# Side-chain preferences of a nanobody against a Legionellales phosphatase

Target phosphatase (possibly a single domain): MKHYMHIANQIPKMEMKADAQAQAWARSARNVLIITNESIAETLTQANATAKRQNQPPLFCLPAGQHLTAKTLNDLIIKTYNNLSSQQSDKDNMTVSEIAWLGVMQQYACTKDGASAAKTKPQAMQHMQALLDF

Starting nanobody: EVQLVESGGGTVQPGGSLRLSCEVSGTITGIIFMGWDRQAPGKQRELVATIFDSGSRVYADSVKGRFAISRDKDKNTVYLEMNNLKPEDTAVYYCDVNYLNRLNRIVLRSWGQGTQVTVSS

Predicted structure:
């Protein structure tokens, strides 16, 4: 997590520089984050599909018509990390996938019927850092 | 299937302390995480504290330095020690567990019924 947050925080800073090496670094760093988040998002999606295939409740419930994308997962990882206490939490020593797992389980909790319990939180997105356009 | 039973809620004055307990019973192979969420009236359920099987602990920024999560692995019990309680801590506190189902070899999550914590001004 510490390295992930460092990369995510550096991307917008490097993109603002008029330096070609800084912008090339930012493009490569964006590709690393895209691949990382796509891989985690697909793994979580398969975990839900496995539960459904075994006639079990899903682990998480997305709102209707929504998908877990690399962008939405990256925004959620950063939100989850930033909402955790830095003084008392072990968050910097945790894996990216552990924080992603926690964030998805909290943000997309299911109702008893297996539907999304997530109510509208459009303003929660306004405080998120590192808004990456994938 | 598992059963979660929360206890230790109640009414306290500001600055008071409570200790929540949650016993997890039933057939489980492994715990991924255990923890506590809370929901105040008219608000969304929010994370309070989580302990992973690795022993890693995370806390919401809103409870920093005031709450402590611990686990008794022999009893499959998770505790939340709440100190210096404030009126804004008033909520229903839910125990949750994320675990492996031995029979189906799948990951499941279960929630308790909740215990009321009230901090009167």
């Amino acid at each position: 997590m510490k390295h992930y947050m460092h990369i995510a925080n550096q991307i917008p800073k490097m993109e603002m520089k008029a330096d070609a090496q800084a912008q090339a670094w930012a493009r490569s760093a964006r590709n690393v984050l895209i691949i990382t988040n796509e891989s985690i998002a697909e793994t979580l999606t398969q975990a839900n599909a496995t539960a459904k295939r075994q006639n079990q409740p899903p682990l998480f419930c997305l709102p209707a018509g929504q998908h877990l994308t690399a962008k939405t997962l990256n925004d959620l990882i950063i939100k989850t990390y930033n909402n955790l206490s830095s003084q008392q939490s072990d968050k910097d020593n945790m894996t990216v996938s552990e924080i992603a797992w926690l964030g998805v389980m909290q943000q997309y909790a299911c109702t008893k019927d297996g539907a999304s319990a997530a109510k509208t939180k459009p303003q929660a997105m306004q405080h998120m850092q590192a808004l990456l356009d994938f | 299937e598992v059963q979660l039973v929360e206890s230790g809620g109640g009414t306290v004055q500001p600055g008071g302390s409570l200790r929540l307990s949650c016993e997890v019973s039933g057939t489980i192979t492994g715990i991924i995480f255990m923890g506590w969420d809370r929901q105040a009236p008219g608000k969304q359920r929010e994370l309070v504290a989580t302990i992973f099987d690795s022993g890693s602990r995370v806390y919401a920024d809103s409870v920093k330095g005031r709450f402590a999560i611990s686990r008794d692995k022999d009893k499959n019990t998770v505790y939340l020690e709440m100190n210096n309680l404030k009126p804004e801590d008033t909520a229903v506190y839910y125990c949750d567990v994320n675990y492996l189902n031995r029979l189906n070899r799948i990951v499941l999550r279960s929630w308790g019924q909740g215990t009321q914590v009230t901090v009167s001004s």

Residues are numbered sequentially along each chain, not by an antibody convention. The site centred on a helical face of the target bearing Trp101, Leu102, Met105 and Gln106, which met the binder's three complementarity-determining regions (CDRs) and its framework. CDR2 also followed the target stretch from Leu84 to Met94, while CDR3 reached target Gln56 and Leu59. All structures and binding outcomes here were computed, not measured.

## The helical face and its flanks

Round 1 introduced F52G+I106S. In CDR2, Phe52 had rested on target Met94 and Leu102, and in CDR3, Ile106 had met target Gln56. Predicted binding was greatly reduced. Gly52 made no lasting contact, Ser106 only grazed target Thr50 and Gln54, and binder Phe33 shifted toward the vacated patch. Lost hydrophobic packing was the likely cause, though neither substitution was tested alone.

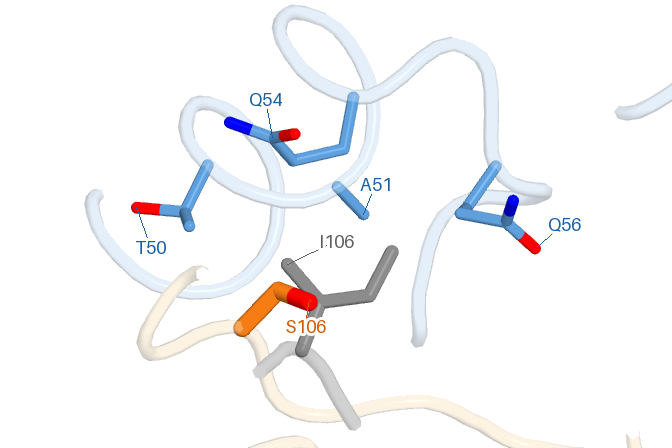
I106S near target Thr50, Ala51, Gln54 and Gln56, with the old side chain gray, the new one orange and target residues blue. In every panel, a dashed line is a polar contact in that particular model; a bond that most other predictions lack is treated as absent in the text.

Round 2 tested I32L+R57F+R109G, one substitution in each CDR. Ile32 had touched target Trp101, Arg57 had made backbone hydrogen bonds with target Asp90, and Arg109 had lain against target Met105 and bonded to its backbone. The variant came out far behind in the prediction. It could not be placed reliably on the target, so no contacts explained the loss.

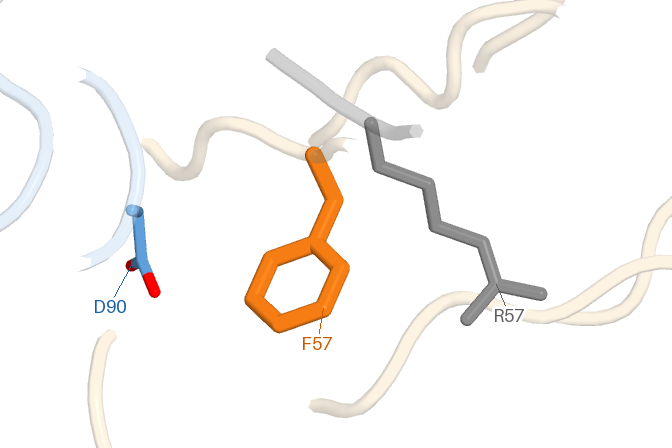
R57F beside target Asp90.

In round 3, F52L+V58S altered two CDR2 residues that shared target Met94, with Val58 also touching target Leu84 and Ser89. The predicted effect was strongly negative. No dependable binding orientation emerged, perhaps because the smaller side chains covered too little of this largely nonpolar patch.

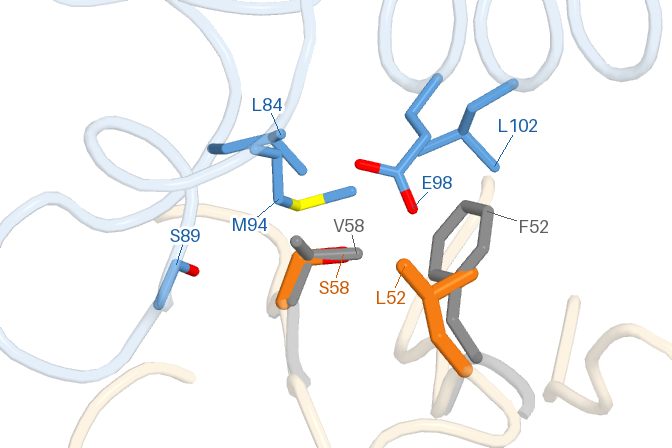
F52L+V58S overlaid on the earlier pose, near target Leu84, Met94 and Leu102.

Round 4, V58D+L108Y, replaced the same valine together with Leu108, a CDR3 residue without a consistent target partner. Predicted binding fell sharply, and the binder's position became uncertain. Burying a carboxylate between target Leu84 and Met94 would probably be costly, although the tyrosine may have contributed.

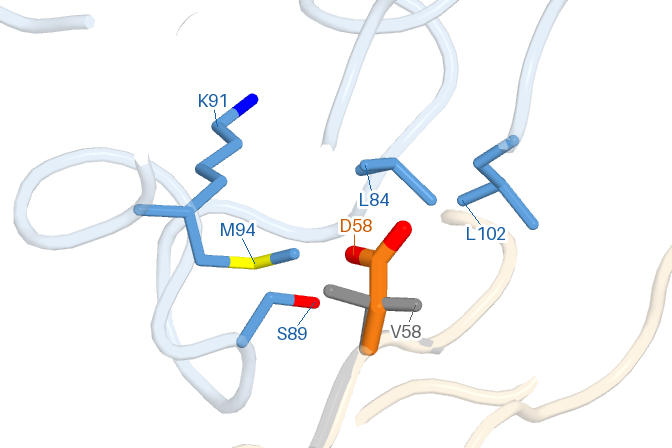
V58D overlaid on the earlier pose, near target Leu84, Ser89 and Met94.

Round 5 brought F33H+N98E. Phe33 of CDR1 had leaned on target Trp101 and Met105, and Asn98 of CDR3 had hydrogen-bonded to that tryptophan. This pair finished well behind in the prediction, without a convincing complex. A more polar ring and a new charge may both have suited the hydrophobic face poorly.

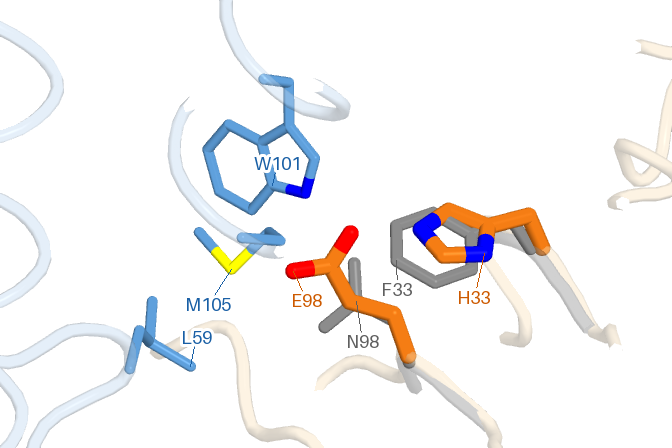
F33H+N98E superimposed on the earlier pose, with target Leu59, Trp101 and Met105.

## CDR2 between the target loop and helix

Round 6 combined F33L+Y59G, replacing Phe33 again along with Tyr59 of CDR2, which had lain against target Gln88 and made backbone hydrogen bonds to target Ser85 and Ser89. Predicted binding was reduced, and the starting nanobody remained the best design so far. Of those target partners, Leu33 kept Met105 but not Trp101, and Gly59 kept only Ser85. Nearby backbone bonds also disappeared, suggesting that flexible glycine loosened the segment.

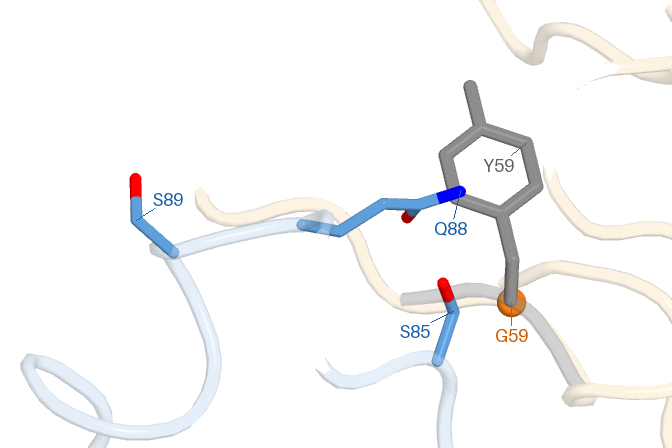
Y59G alongside target Ser85, Gln88 and Ser89.

Round 7 made T50W+Y59F, changing that tyrosine and binder Thr50, a CDR2 residue that had scarcely reached target Leu102. The variant came out ahead in the prediction, and both substitutions were carried forward. Trp50 covered target Leu102 and Met105, while Phe59 preserved the tyrosine's contacts. The larger ring at position 50 plausibly filled unused space, but the pair was not separated.

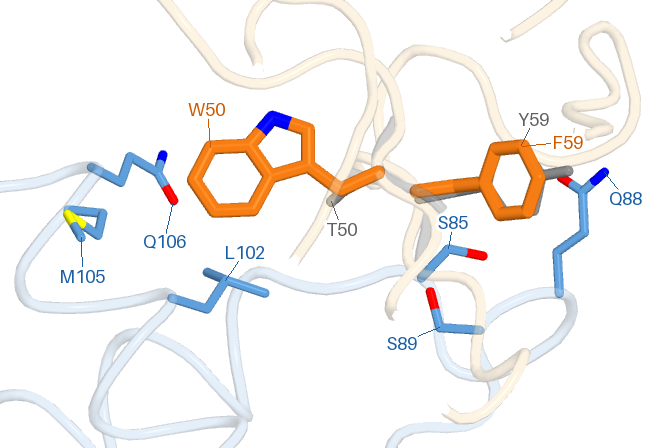
T50W+Y59F with target Ser85, Gln88, Leu102 and Met105.

Round 8 added F52L+G55Y to this new background. Phe52 had been touching target Met94, Glu98 and Leu102, and its CDR2 neighbour Gly55 had brushed target Asp90. The effect on predicted binding was large and negative. Leu52 lost target Leu102, Tyr55 found no stable partner, and binder Ser54 lost a hydrogen bond to target Glu98. As in round 3, leucine seemed a poor stand-in for the broad phenyl ring, though again it was not the only change.

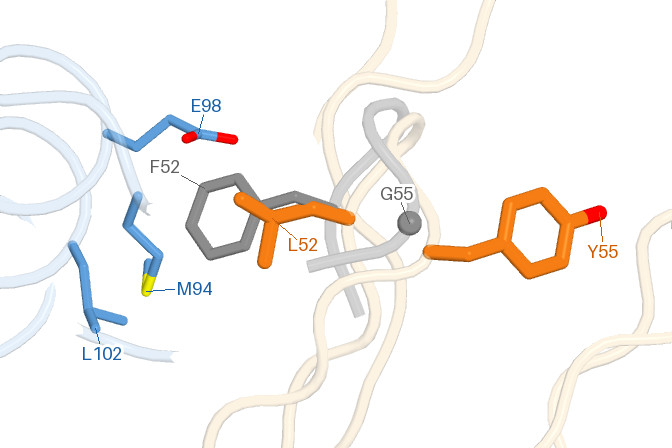
F52L+G55Y with target Met94, Glu98 and Leu102.

In round 9, I32L+V58T changed the CDR1 isoleucine on target Trp101 and the valine then seated against target Leu84, Met94 and Leu102. The variant fell behind in the prediction. Binder Leu32 and Asn98 both lost the tryptophan, and Thr58 lost target Leu102. Since sizes hardly changed, altered branching or the added hydroxyl was probably responsible.

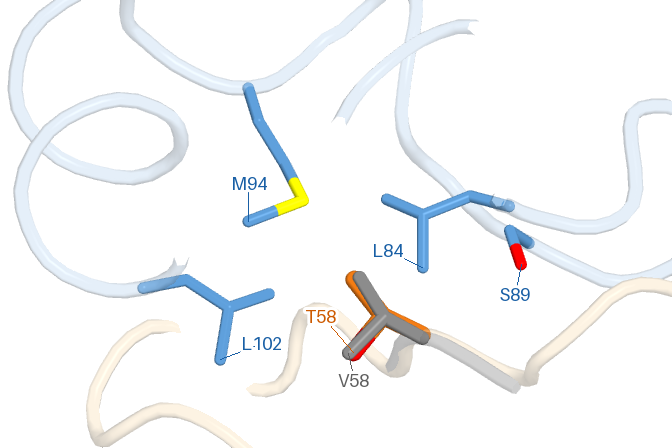
V58T among target Leu84, Ser89, Met94 and Leu102.

Round 10 tried I32E+F59L, at the binder residues facing target Trp101 and Gln88, respectively. A steep reduction in predicted binding followed. Binder Leu59 retained the phenylalanine's contacts, whereas Glu32 left the tryptophan and Trp50 lost target Met105. This pattern pointed toward the charge at position 32 without isolating it.

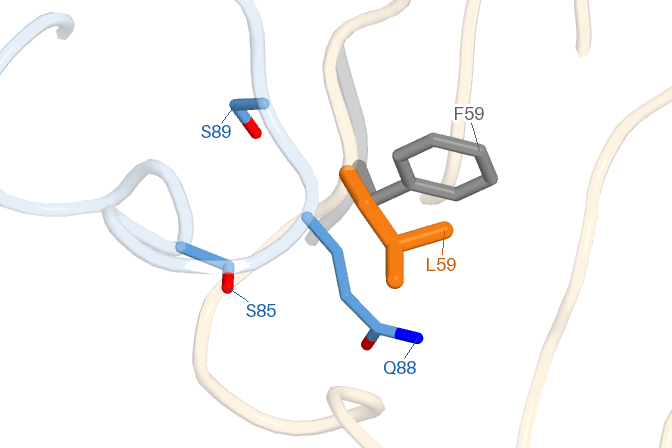
F59L beside target Ser85, Gln88 and Ser89.

Round 11, I32L+W50I, revisited the contact with target Trp101 and replaced the binder tryptophan lying on target Leu102 and Met105. In the prediction it trailed the best design so far by a wide margin. Leu32 kept its partner this time, but Ile50 only skimmed the helix, and framework Leu47 lost target Leu102. Isoleucine apparently lacked the reach of an aromatic ring, although I32L may have added to the loss.

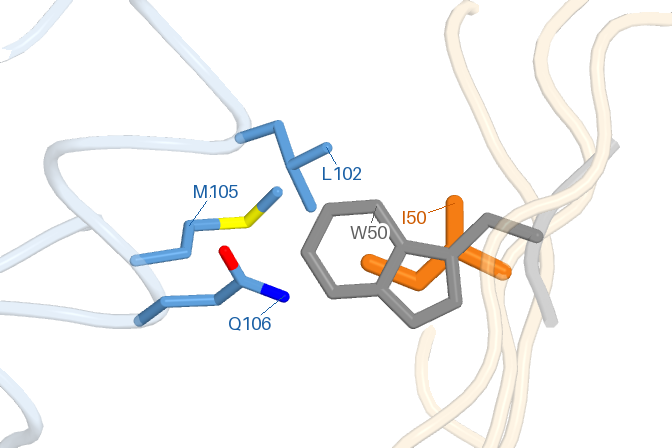
W50I facing target Leu102, Met105 and Gln106.

## The CDR3 edge and the central aromatics

Round 12 introduced F33Y+I106V. Phe33 had contacted target Trp101 and Met105, while Ile106 by then lay against target Ala51, Gln54 and Gln56. Predicted binding was improved, making this the best design so far. Both new side chains kept the same partners, so the contacts did not explain the gain.

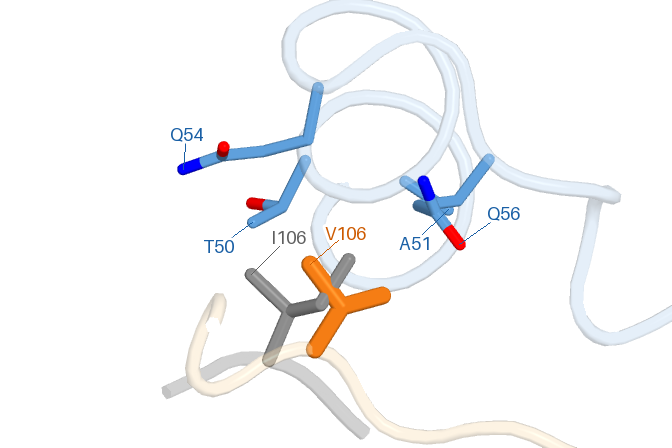
I106V near target Thr50, Ala51, Gln54 and Gln56.

Round 13 tested R57K+V107I. Arg57 had by then added a salt bridge to its backbone bonds with target Asp90, and Val107 of CDR3 had touched target Leu59 and Trp101. Predicted binding was essentially unchanged, and the pair was not adopted. Lys57 lost the salt bridge but kept the backbone bonds, and Ile107 matched the valine's contacts, suggesting that the salt bridge was dispensable.

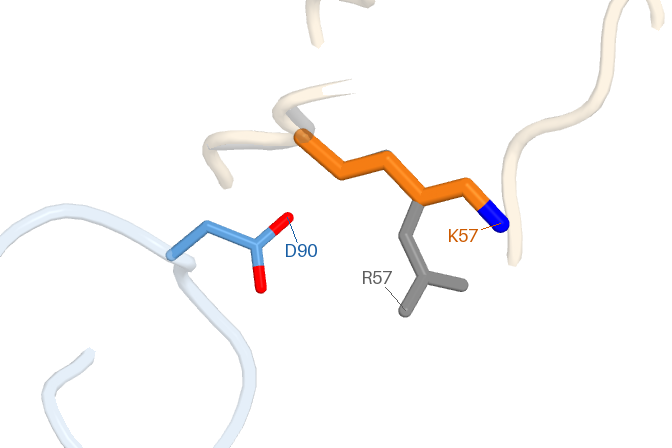
R57K next to target Asp90.

Round 14 applied W50Y+R57K+V107I, repeating that pair while exchanging the binder ring on target Leu102 and Met105. The predicted effect was positive, and all three substitutions were kept. Tyr50 stayed against target Leu102 and hydrogen-bonded to target Gln106, which also gained a bond from framework Asp37. Lys57 and Ile107 behaved as before. Because only W50Y distinguished this variant from the previous one, it accounted for the gain in this background, probably by combining aromatic packing with a well-placed hydroxyl.

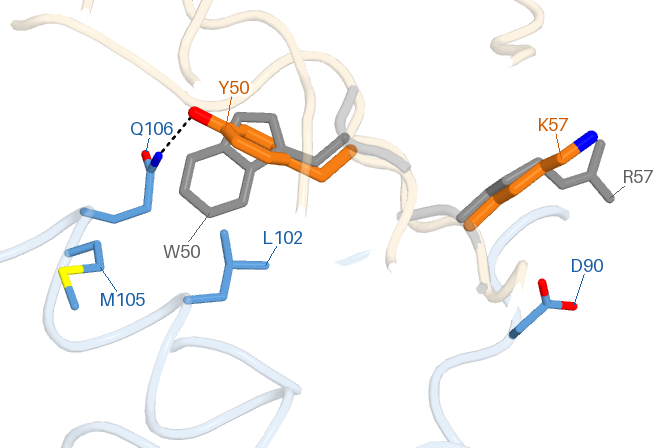
W50Y+R57K with target Asp90, Leu102, Met105 and Gln106.

Round 15 made F52K+N104L. Phe52 had sat on target Met94, Glu98 and Leu102, and Asn104 of CDR3 had lightly touched target Gln54 and Gln56. Predicted binding was much reduced, and no trustworthy arrangement of the complex was found. Despite the nearby glutamate, lysine presumably could not replace the ring's packing, though a contribution from N104L remained possible.

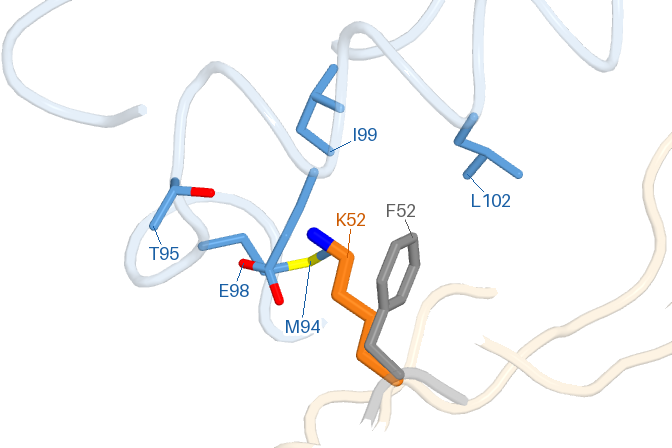
F52K overlaid on the earlier pose, near target Met94, Glu98 and Leu102.

## The interface as a whole

The best design overall came from round 14. It carried F33Y+T50Y+R57K+Y59F+I106V+V107I and came out far ahead of the starting nanobody in the prediction, with a confidently modelled interface.

Final nanobody: EVQLVESGGGTVQPGGSLRLSCEVSGTITGIIYMGWDRQAPGKQRELVAYIFDSGSKVFADSVKGRFAISRDKDKNTVYLEMNNLKPEDTAVYYCDVNYLNRLNRVILRSWGQGTQVTVSS

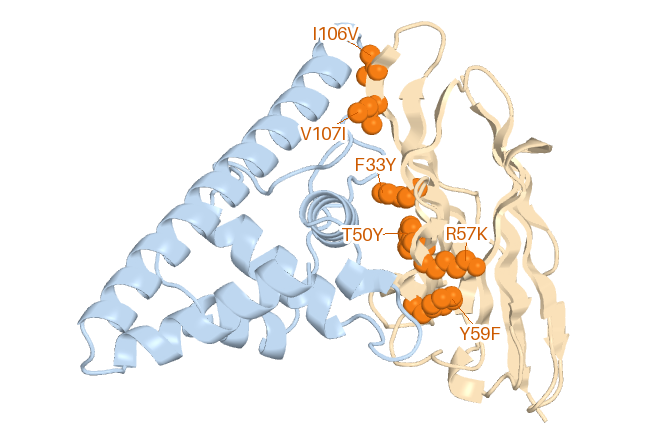
The final complex, with the target pale blue, the binder pale orange and side chains that differ from the start shown as orange spheres.

The predictions favored an aromatic core against the target helix. Binder position 50 did best with tyrosine, which reached both Leu102 and Gln106 of the target. Phe52 covered target Met94, Glu98 and Leu102, and Tyr33 rested on target Met105. Around this core, the preferred binder side chains were branched and nonpolar: Ile32 on target Trp101, Val58 between target Leu84 and Met94, and valine or isoleucine at 106 and 107. Binder positions 57 and 59 held the target loop largely through their backbones, accepting arginine or lysine at the former and tyrosine or phenylalanine at the latter.

The predictions disfavored variants that removed the ring at binder position 33, 50, 52 or 59, replaced Ile32, or put polar or charged groups at 58. Because those substitutions always came with others, they indicate a pattern rather than individual costs: predicted binding was best when the hydrophobic face stayed covered and polar groups had partners within reach.